# Fitting a minibinder to a GIY-YIG domain

How does a small protein grip a surface where aromatic rings and leucines lie among glutamates and polar backbone groups? It has to cover the greasy parts while compensating polar groups for the water they lose. Our target, a GIY-YIG domain-containing protein from Pseudomonadota, poses that problem.

The target sequence: MQKQPCVYFLSSVNKNALYIGVTSNLKKRVWLHKSNAVNGFSKRYQTHELIYFELYSTMDLAIAREKQVKKWRRQWKNELVDTHNPEWLDLYLSL

The starting 81-residue minibinder: QSLRLRLLSRREAVRAHRRYVRVLRRRGHHALARRRARALRRVLRRNPDRPLSAAALLAAARTYFERRGEDYRSYLREILQ

The two are predicted to dock like this:
């Protein structure tokens, strides 16, 4: 239904791989990842667990944030997840 | 989405996190309450200007309680108040 720009983090089950992405339809995009319909890193490392996301008013803001976060050290990305979702639960079904 | 994802100010997001800790303690979820309180203090001390995602907090709370068969809606009402 409505477009909602988001930045999102996906994790592999063992938490070793972390994928950062941007979308205007979070539920549909995560479903595509879970179905292995997104080639590259996500399919290779099986990053299927939605563990964190941020909402933005425009895609430009979300894209700028995604580029910023992709440059972060892994420790800083982990800290965002730990603050909001300390058990690293898959949030997909709550969307 | 049934919750309607919302943008909240950083101040409102901090308040939501603090209320969630309080609700967790009141309802006996002491280990989770301690973990979330520590994480919030750490973020506020290290990154005082970092945006907090109220939407991710609410989704995480919902997921946590639904997996345990608890009524997440009463928790969310208290957090959003």
């Amino acid at each position: 239904m409505q477009k909602q720009p988001c930045v999102y983090f996906l994790s592999s089950v063992n938490k070793n791989a972390l994928y950062i992405g941007v979308t205007s339809n979070l539920k549909k995009r995560v479903w595509l990842h879970k179905s292995n319909a997104v080639n590259g890193f996500s399919k290779r490392y099986q990053t299927h667990e939605l563990i964190y996301f941020e909402l933005y008013s425009t895609m430009d803001l979300a894209i700028a944030r995604e580029k910023q976060v992709k440059k972060w050290r892994r420790q800083w990305k982990n800290e965002l997840v730990d603050t909001h979702n300390p058990e690293w639960l898959d949030l997909y079904l709550s969307l | 989405q049934s919750l309607r994802l919302r943008l909240l100010s950083r101040r409102e997001a901090v308040r939501a996190h603090r209320r969630y800790v309080r609700v967790l303690r009141r309802r006996g979820h002491h280990a989770l309450a301690r973990r979330r309180a520590r994480a919030l203090r750490r973020v506020l001390r290290r990154n005082p200007d970092r945006p907090l995602s109220a939407a991710a907090l609410l989704a995480a709370a919902r997921t946590y309680f639904e997996r345990r068969g608890e009524d997440y809606r009463s928790y969310l009402r208290e957090i959003l108040q």

All structures and outcomes here are computed rather than measured, and real binding may differ.

## The central loop and its neighbouring helix

Is S53->D harmful or helpful to the complex? Harmful, the prediction says. Binder S53, in the loop before helix 3, rests against target Y52 and E54 and hydrogen-bonds to H84 and the backbone of F53. With aspartate, no reliable pose emerges, perhaps because a negative charge sits badly beside target E54. Serine stays.

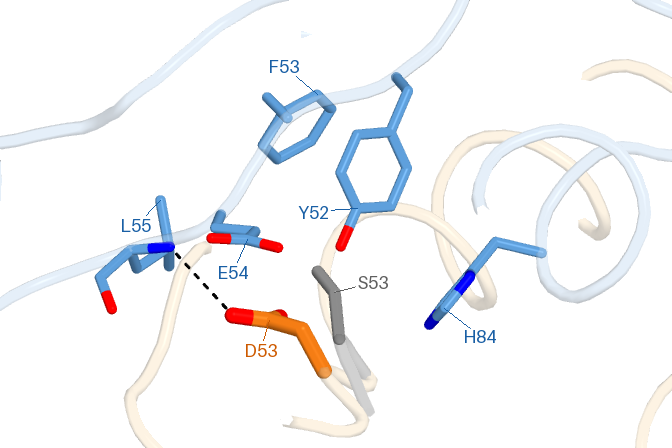
S53->D beside target Y52, F53, E54, L55 and H84, with the old side chain gray, the new one orange and the target's residues blue. Each close-up shows one of several predicted models, with close polar atoms joined by dashes; the text goes by what most predictions agree on, which may be fewer bonds.

How would you rate E66->I as a change to binding? Neutral, most likely, by prediction. In helix 3, the glutamate only grazes target S94, and isoleucine finds no lasting partner, so little seems at stake. Binder P51 gains contact with target R65, but the mutation is not kept.

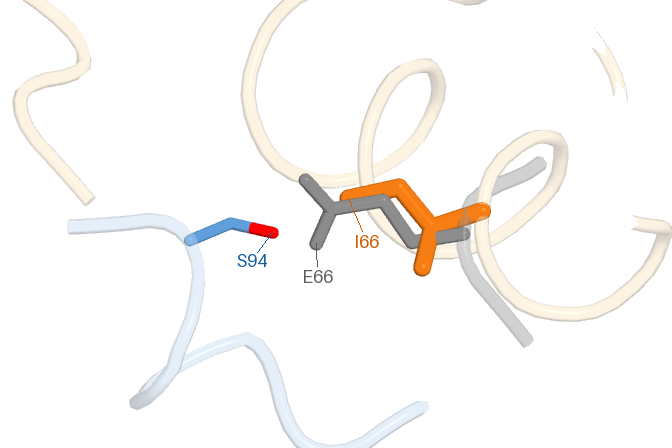
E66->I near target S94.

Is the N47->W variant predicted to improve on the best design so far? Yes, it is an improvement. This loop asparagine has no steady partner, whereas tryptophan reaches target W76, plausibly burying aromatic surface. Binder P51 and L52 also meet target R65 and H84, respectively. Some contacts go, including binder R68's salt bridge to target E87, but we carry W47 forward.

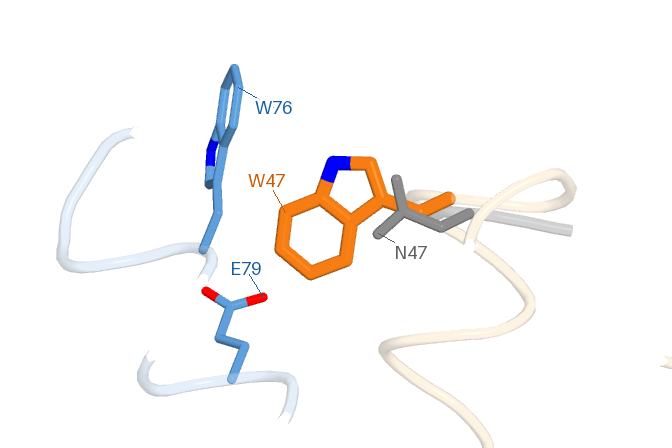
N47->W with target W76 and E79.

Does R50->N make this a weaker binder? No, predicted binding is about unchanged. The loop arginine lies against target W72, while asparagine hydrogen-bonds to target R65 and binder W47 takes up the contact with W72. It looks like an even trade, and arginine remains.

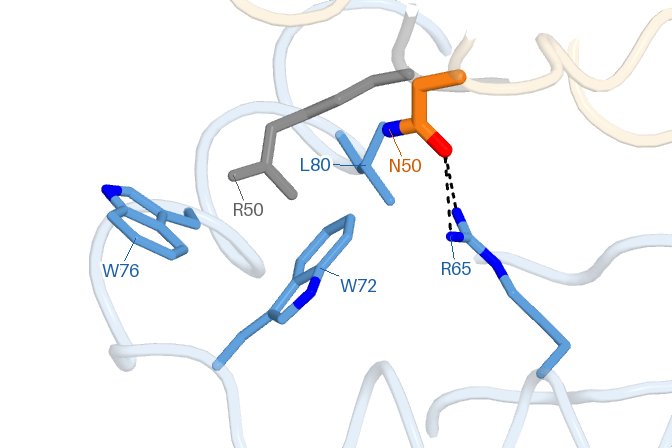
R50->N among target R65, W72, W76 and L80.

## The alanines of helix 3

Does A60->K help or harm the complex? It harms it greatly, in the model. The alanine's methyl group sits against target N85, and with lysine the binder cannot be placed reliably. A long, charged side chain probably finds too little room and water here.

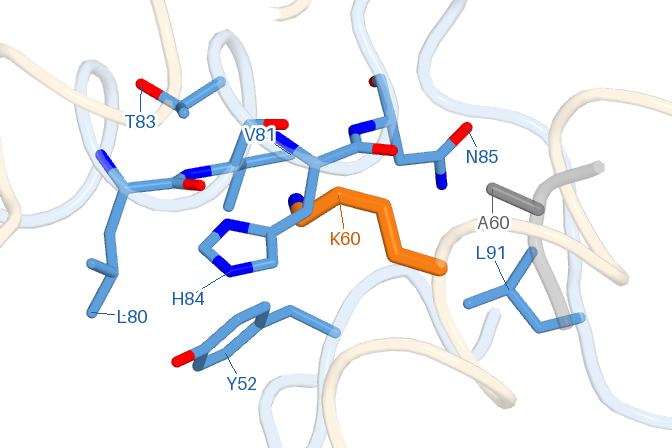
A60->K laid onto the earlier design's pose, with target residues including Y52, H84, N85 and L91.

What rating would you give A56->Y? Very harmful to predicted binding. Binder A56 nestles against target Y52, F53 and H84. Tyrosine keeps those neighbours and adds L91, but binder H17 loses target T83 and H84, and binder W47 loses target W76. Although other contacts appear, the ring seems to wedge part of the interface open.

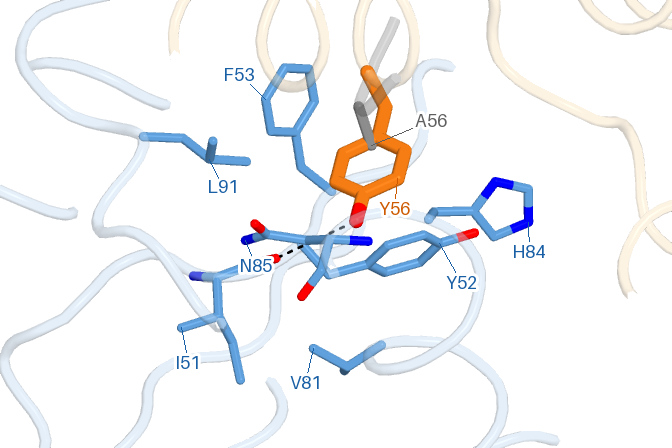
A56->Y with target residues including Y52, F53, H84 and L91.

## The N-terminal loop and helix 3

Can you tell me whether L7->P/L8->A is predicted to improve on the best design so far? Yes, it is. Binder L7 lies along target L55, Y56 and S57; proline keeps L55 and Y56 and exchanges S57 for Q4. Position 8 has no steady contact either way. Elsewhere, binder W47 reaches target L80 and binder Y64 regains target L89. Proline may stiffen the loop usefully, but neither mutation is made alone here, so they share the credit. Both are carried forward.

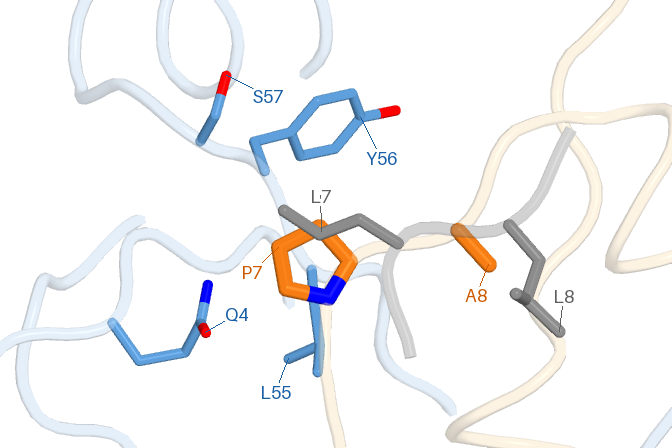
L7->P/L8->A with target Q4, L55, Y56 and S57.

Does A59->D weaken the binder? Yes, it is predicted to be far weaker. This helix 3 alanine touches target F53 and L91, and aspartate leaves no dependable pose. Burying a carboxylate against hydrophobic side chains is the likely cost.

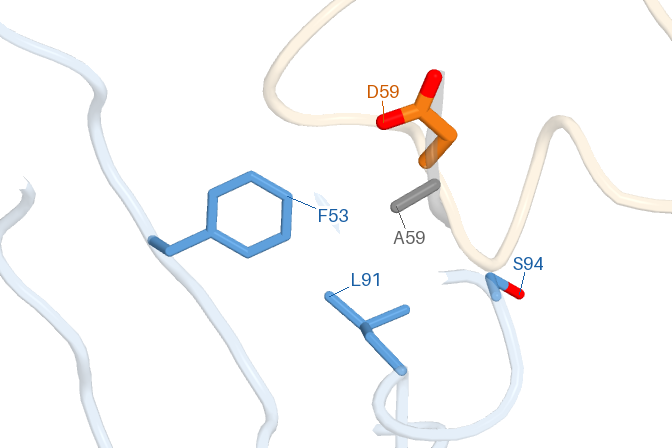
A59->D with target F53, L91 and S94.

Is Y64->N harmful or helpful? Very harmful, as modelled. From helix 3, tyrosine lies across target E87 and L89, which the shorter asparagine scarcely reaches. Binder W47 also loses target L80. The ring apparently covers surface that a small amide cannot.

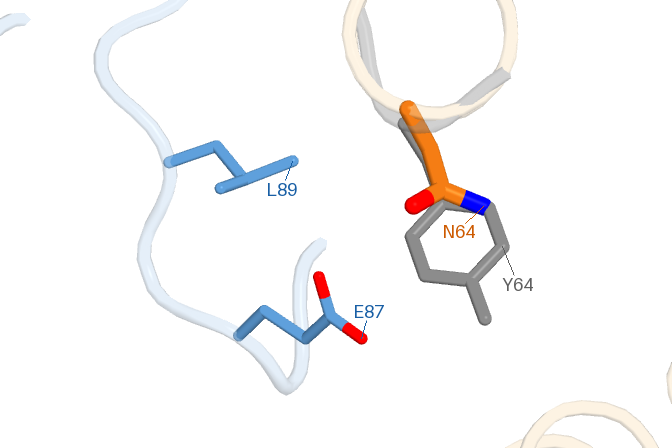
Y64->N with target E87 and L89.

How does A56->Y rate now that the binder carries P7 and A8? Again very harmful, by prediction. Where alanine fits against target Y52, F53 and H84, tyrosine this time yields no trustworthy pose, which again suggests crowding.

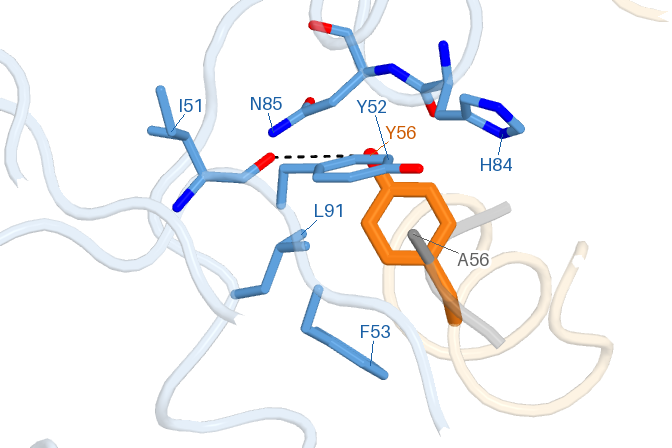
A56->Y with target I51, Y52, F53, H84, N85 and L91.

Is T63->V expected to improve on the best design so far? No, they are roughly equal. In helix 3, threonine touches target L89 and hydrogen-bonds to S94. Valine, similar in shape, keeps L89, gives up the bond and adds target L91, which may compensate. Threonine stays.

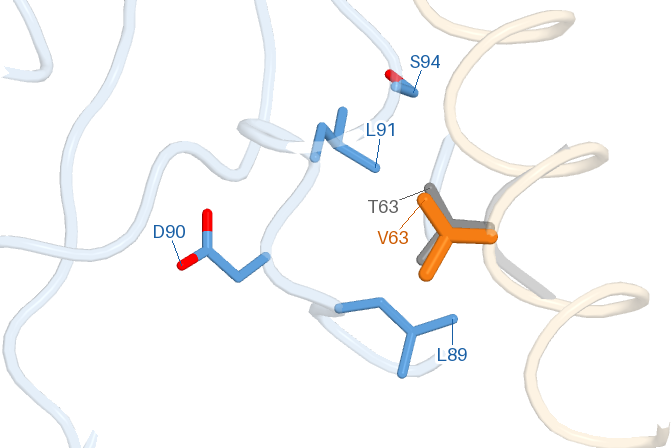
T63->V with target L89, D90, L91 and S94.

Does L5->T make this a weaker binder? No, a stronger one, in the prediction. The loop leucine rests on target F53, while threonine only brushes target Q4 and L55. Binder P7 trades target Q4 for S57, and binder W47 loses target L80. These contacts do not explain the gain. T5 joins the best design so far.

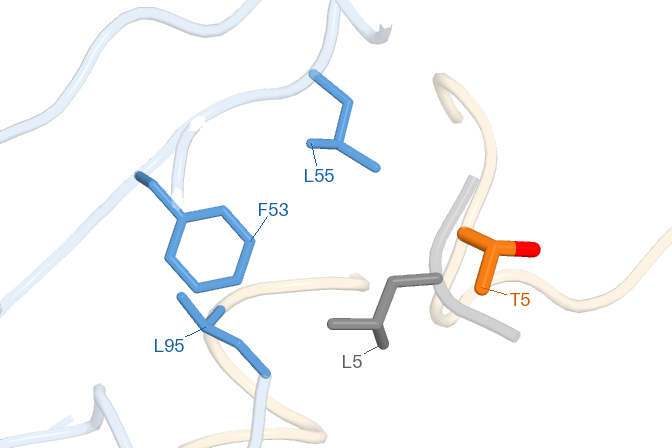
L5->T with target F53, L55 and L95.

## Helix 2 and the N-terminal loop

Does R4->E/R36->F help or harm the complex? The model finds it very harmful. Binder R4 skims target L55 and S94, and glutamate holds neither. In helix 2, binder R36 hydrogen-bonds to the backbone of target T83 and H84 and leans on P86. Phenylalanine touches T83 and P86 but cannot make those bonds, and the binder shifts. This variant alone cannot apportion the blame.

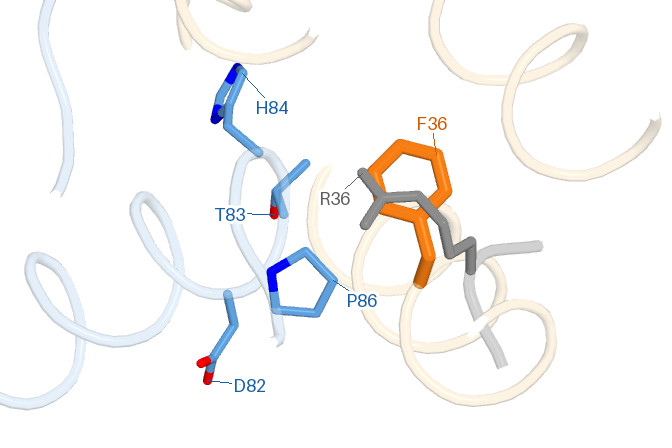
R36->F with target D82, T83, H84 and P86.

How would you rate H30->R/R36->F? Very harmful to computed binding. Position 30, also in helix 2, has no lasting target contact before or after. Position 36 loses its hydrogen bonds and finds no steady partner, the pose moves, and binder H17 parts from target T83.

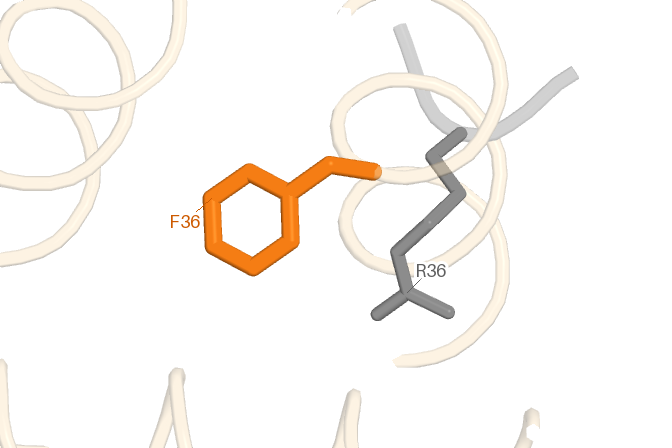
R36->F with the old binder laid onto the new pose and no target residue close enough to draw.

Is R36->F alone predicted to improve on the best design so far? No, it is a large step backward, with no reliable pose. This mutation is therefore enough to account for the losses in both paired variants. The likely reason is that arginine donates hydrogen bonds to the backbone of target T83 and H84, and a phenyl ring cannot.

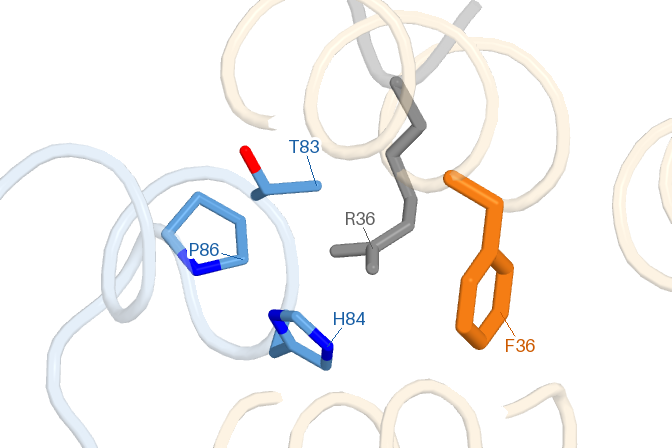
R36->F laid onto the earlier design's pose, with target T83, H84 and P86.

Does P7->A weaken the binder? Yes, predicted binding is far weaker. Proline lies against target L55, Y56 and S57, whereas alanine keeps no steady contact, and binder R6 ends up near the like-charged target R65. Proline's ring probably supplies both contact surface and a restraint on the loop, so it stays.

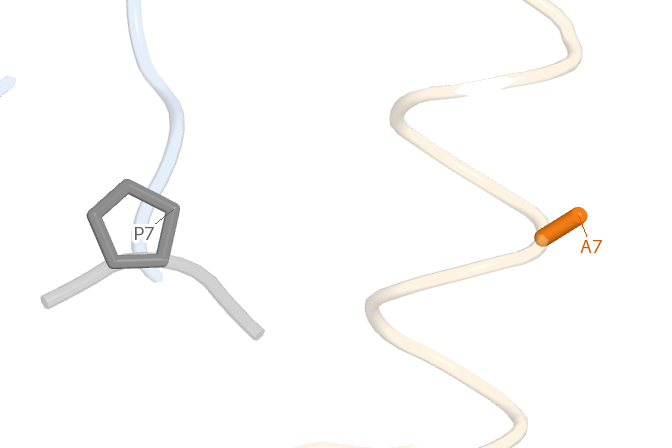
P7->A with the old binder laid onto the new pose and no target residue near enough to show.

## The whole interface

The best design overall carries L5->T/L7->P/L8->A/N47->W. It is predicted to be far better than the start, with a confidently modelled interface.

Its sequence: QSLRTRPASRREAVRAHRRYVRVLRRRGHHALARRRARALRRVLRRWPDRPLSAAALLAAARTYFERRGEDYRSYLREILQ

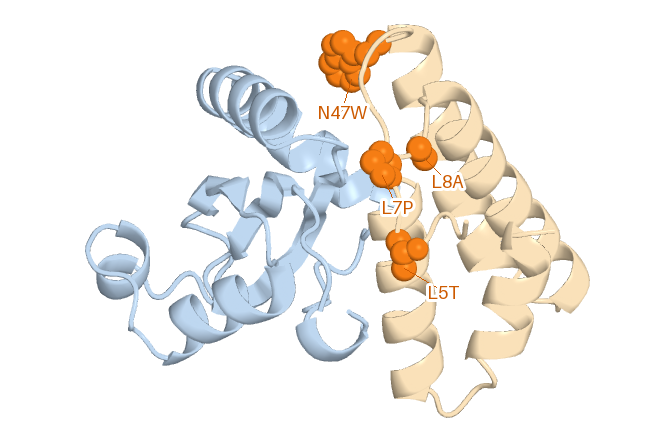
The final complex, with the target pale blue, the binder pale orange and the side chains that differ from the start as orange spheres.

So what does this target want? The predictions favor small side chains where helix 3 meets target Y52, F53, N85 and L91: alanine at binder positions 56, 59 and 60, preceded by serine at 53. Around that core they favor arginine at 36 to bond with the backbone of target T83 and H84, tryptophan at 47 against target W76, tyrosine at 64 across target E87 and L89, and proline at 7 along target L55 to S57. Threonine is preferred to leucine at 5, for reasons that remain unclear.

Binder positions 50, 63 and 66 tolerate the substitutions tried. The predictions argue against aspartate at 53 or 59, lysine at 60 and a bulky ring at 56, and against giving up the hydrogen bonds at 36 or the rings at 7 and 64.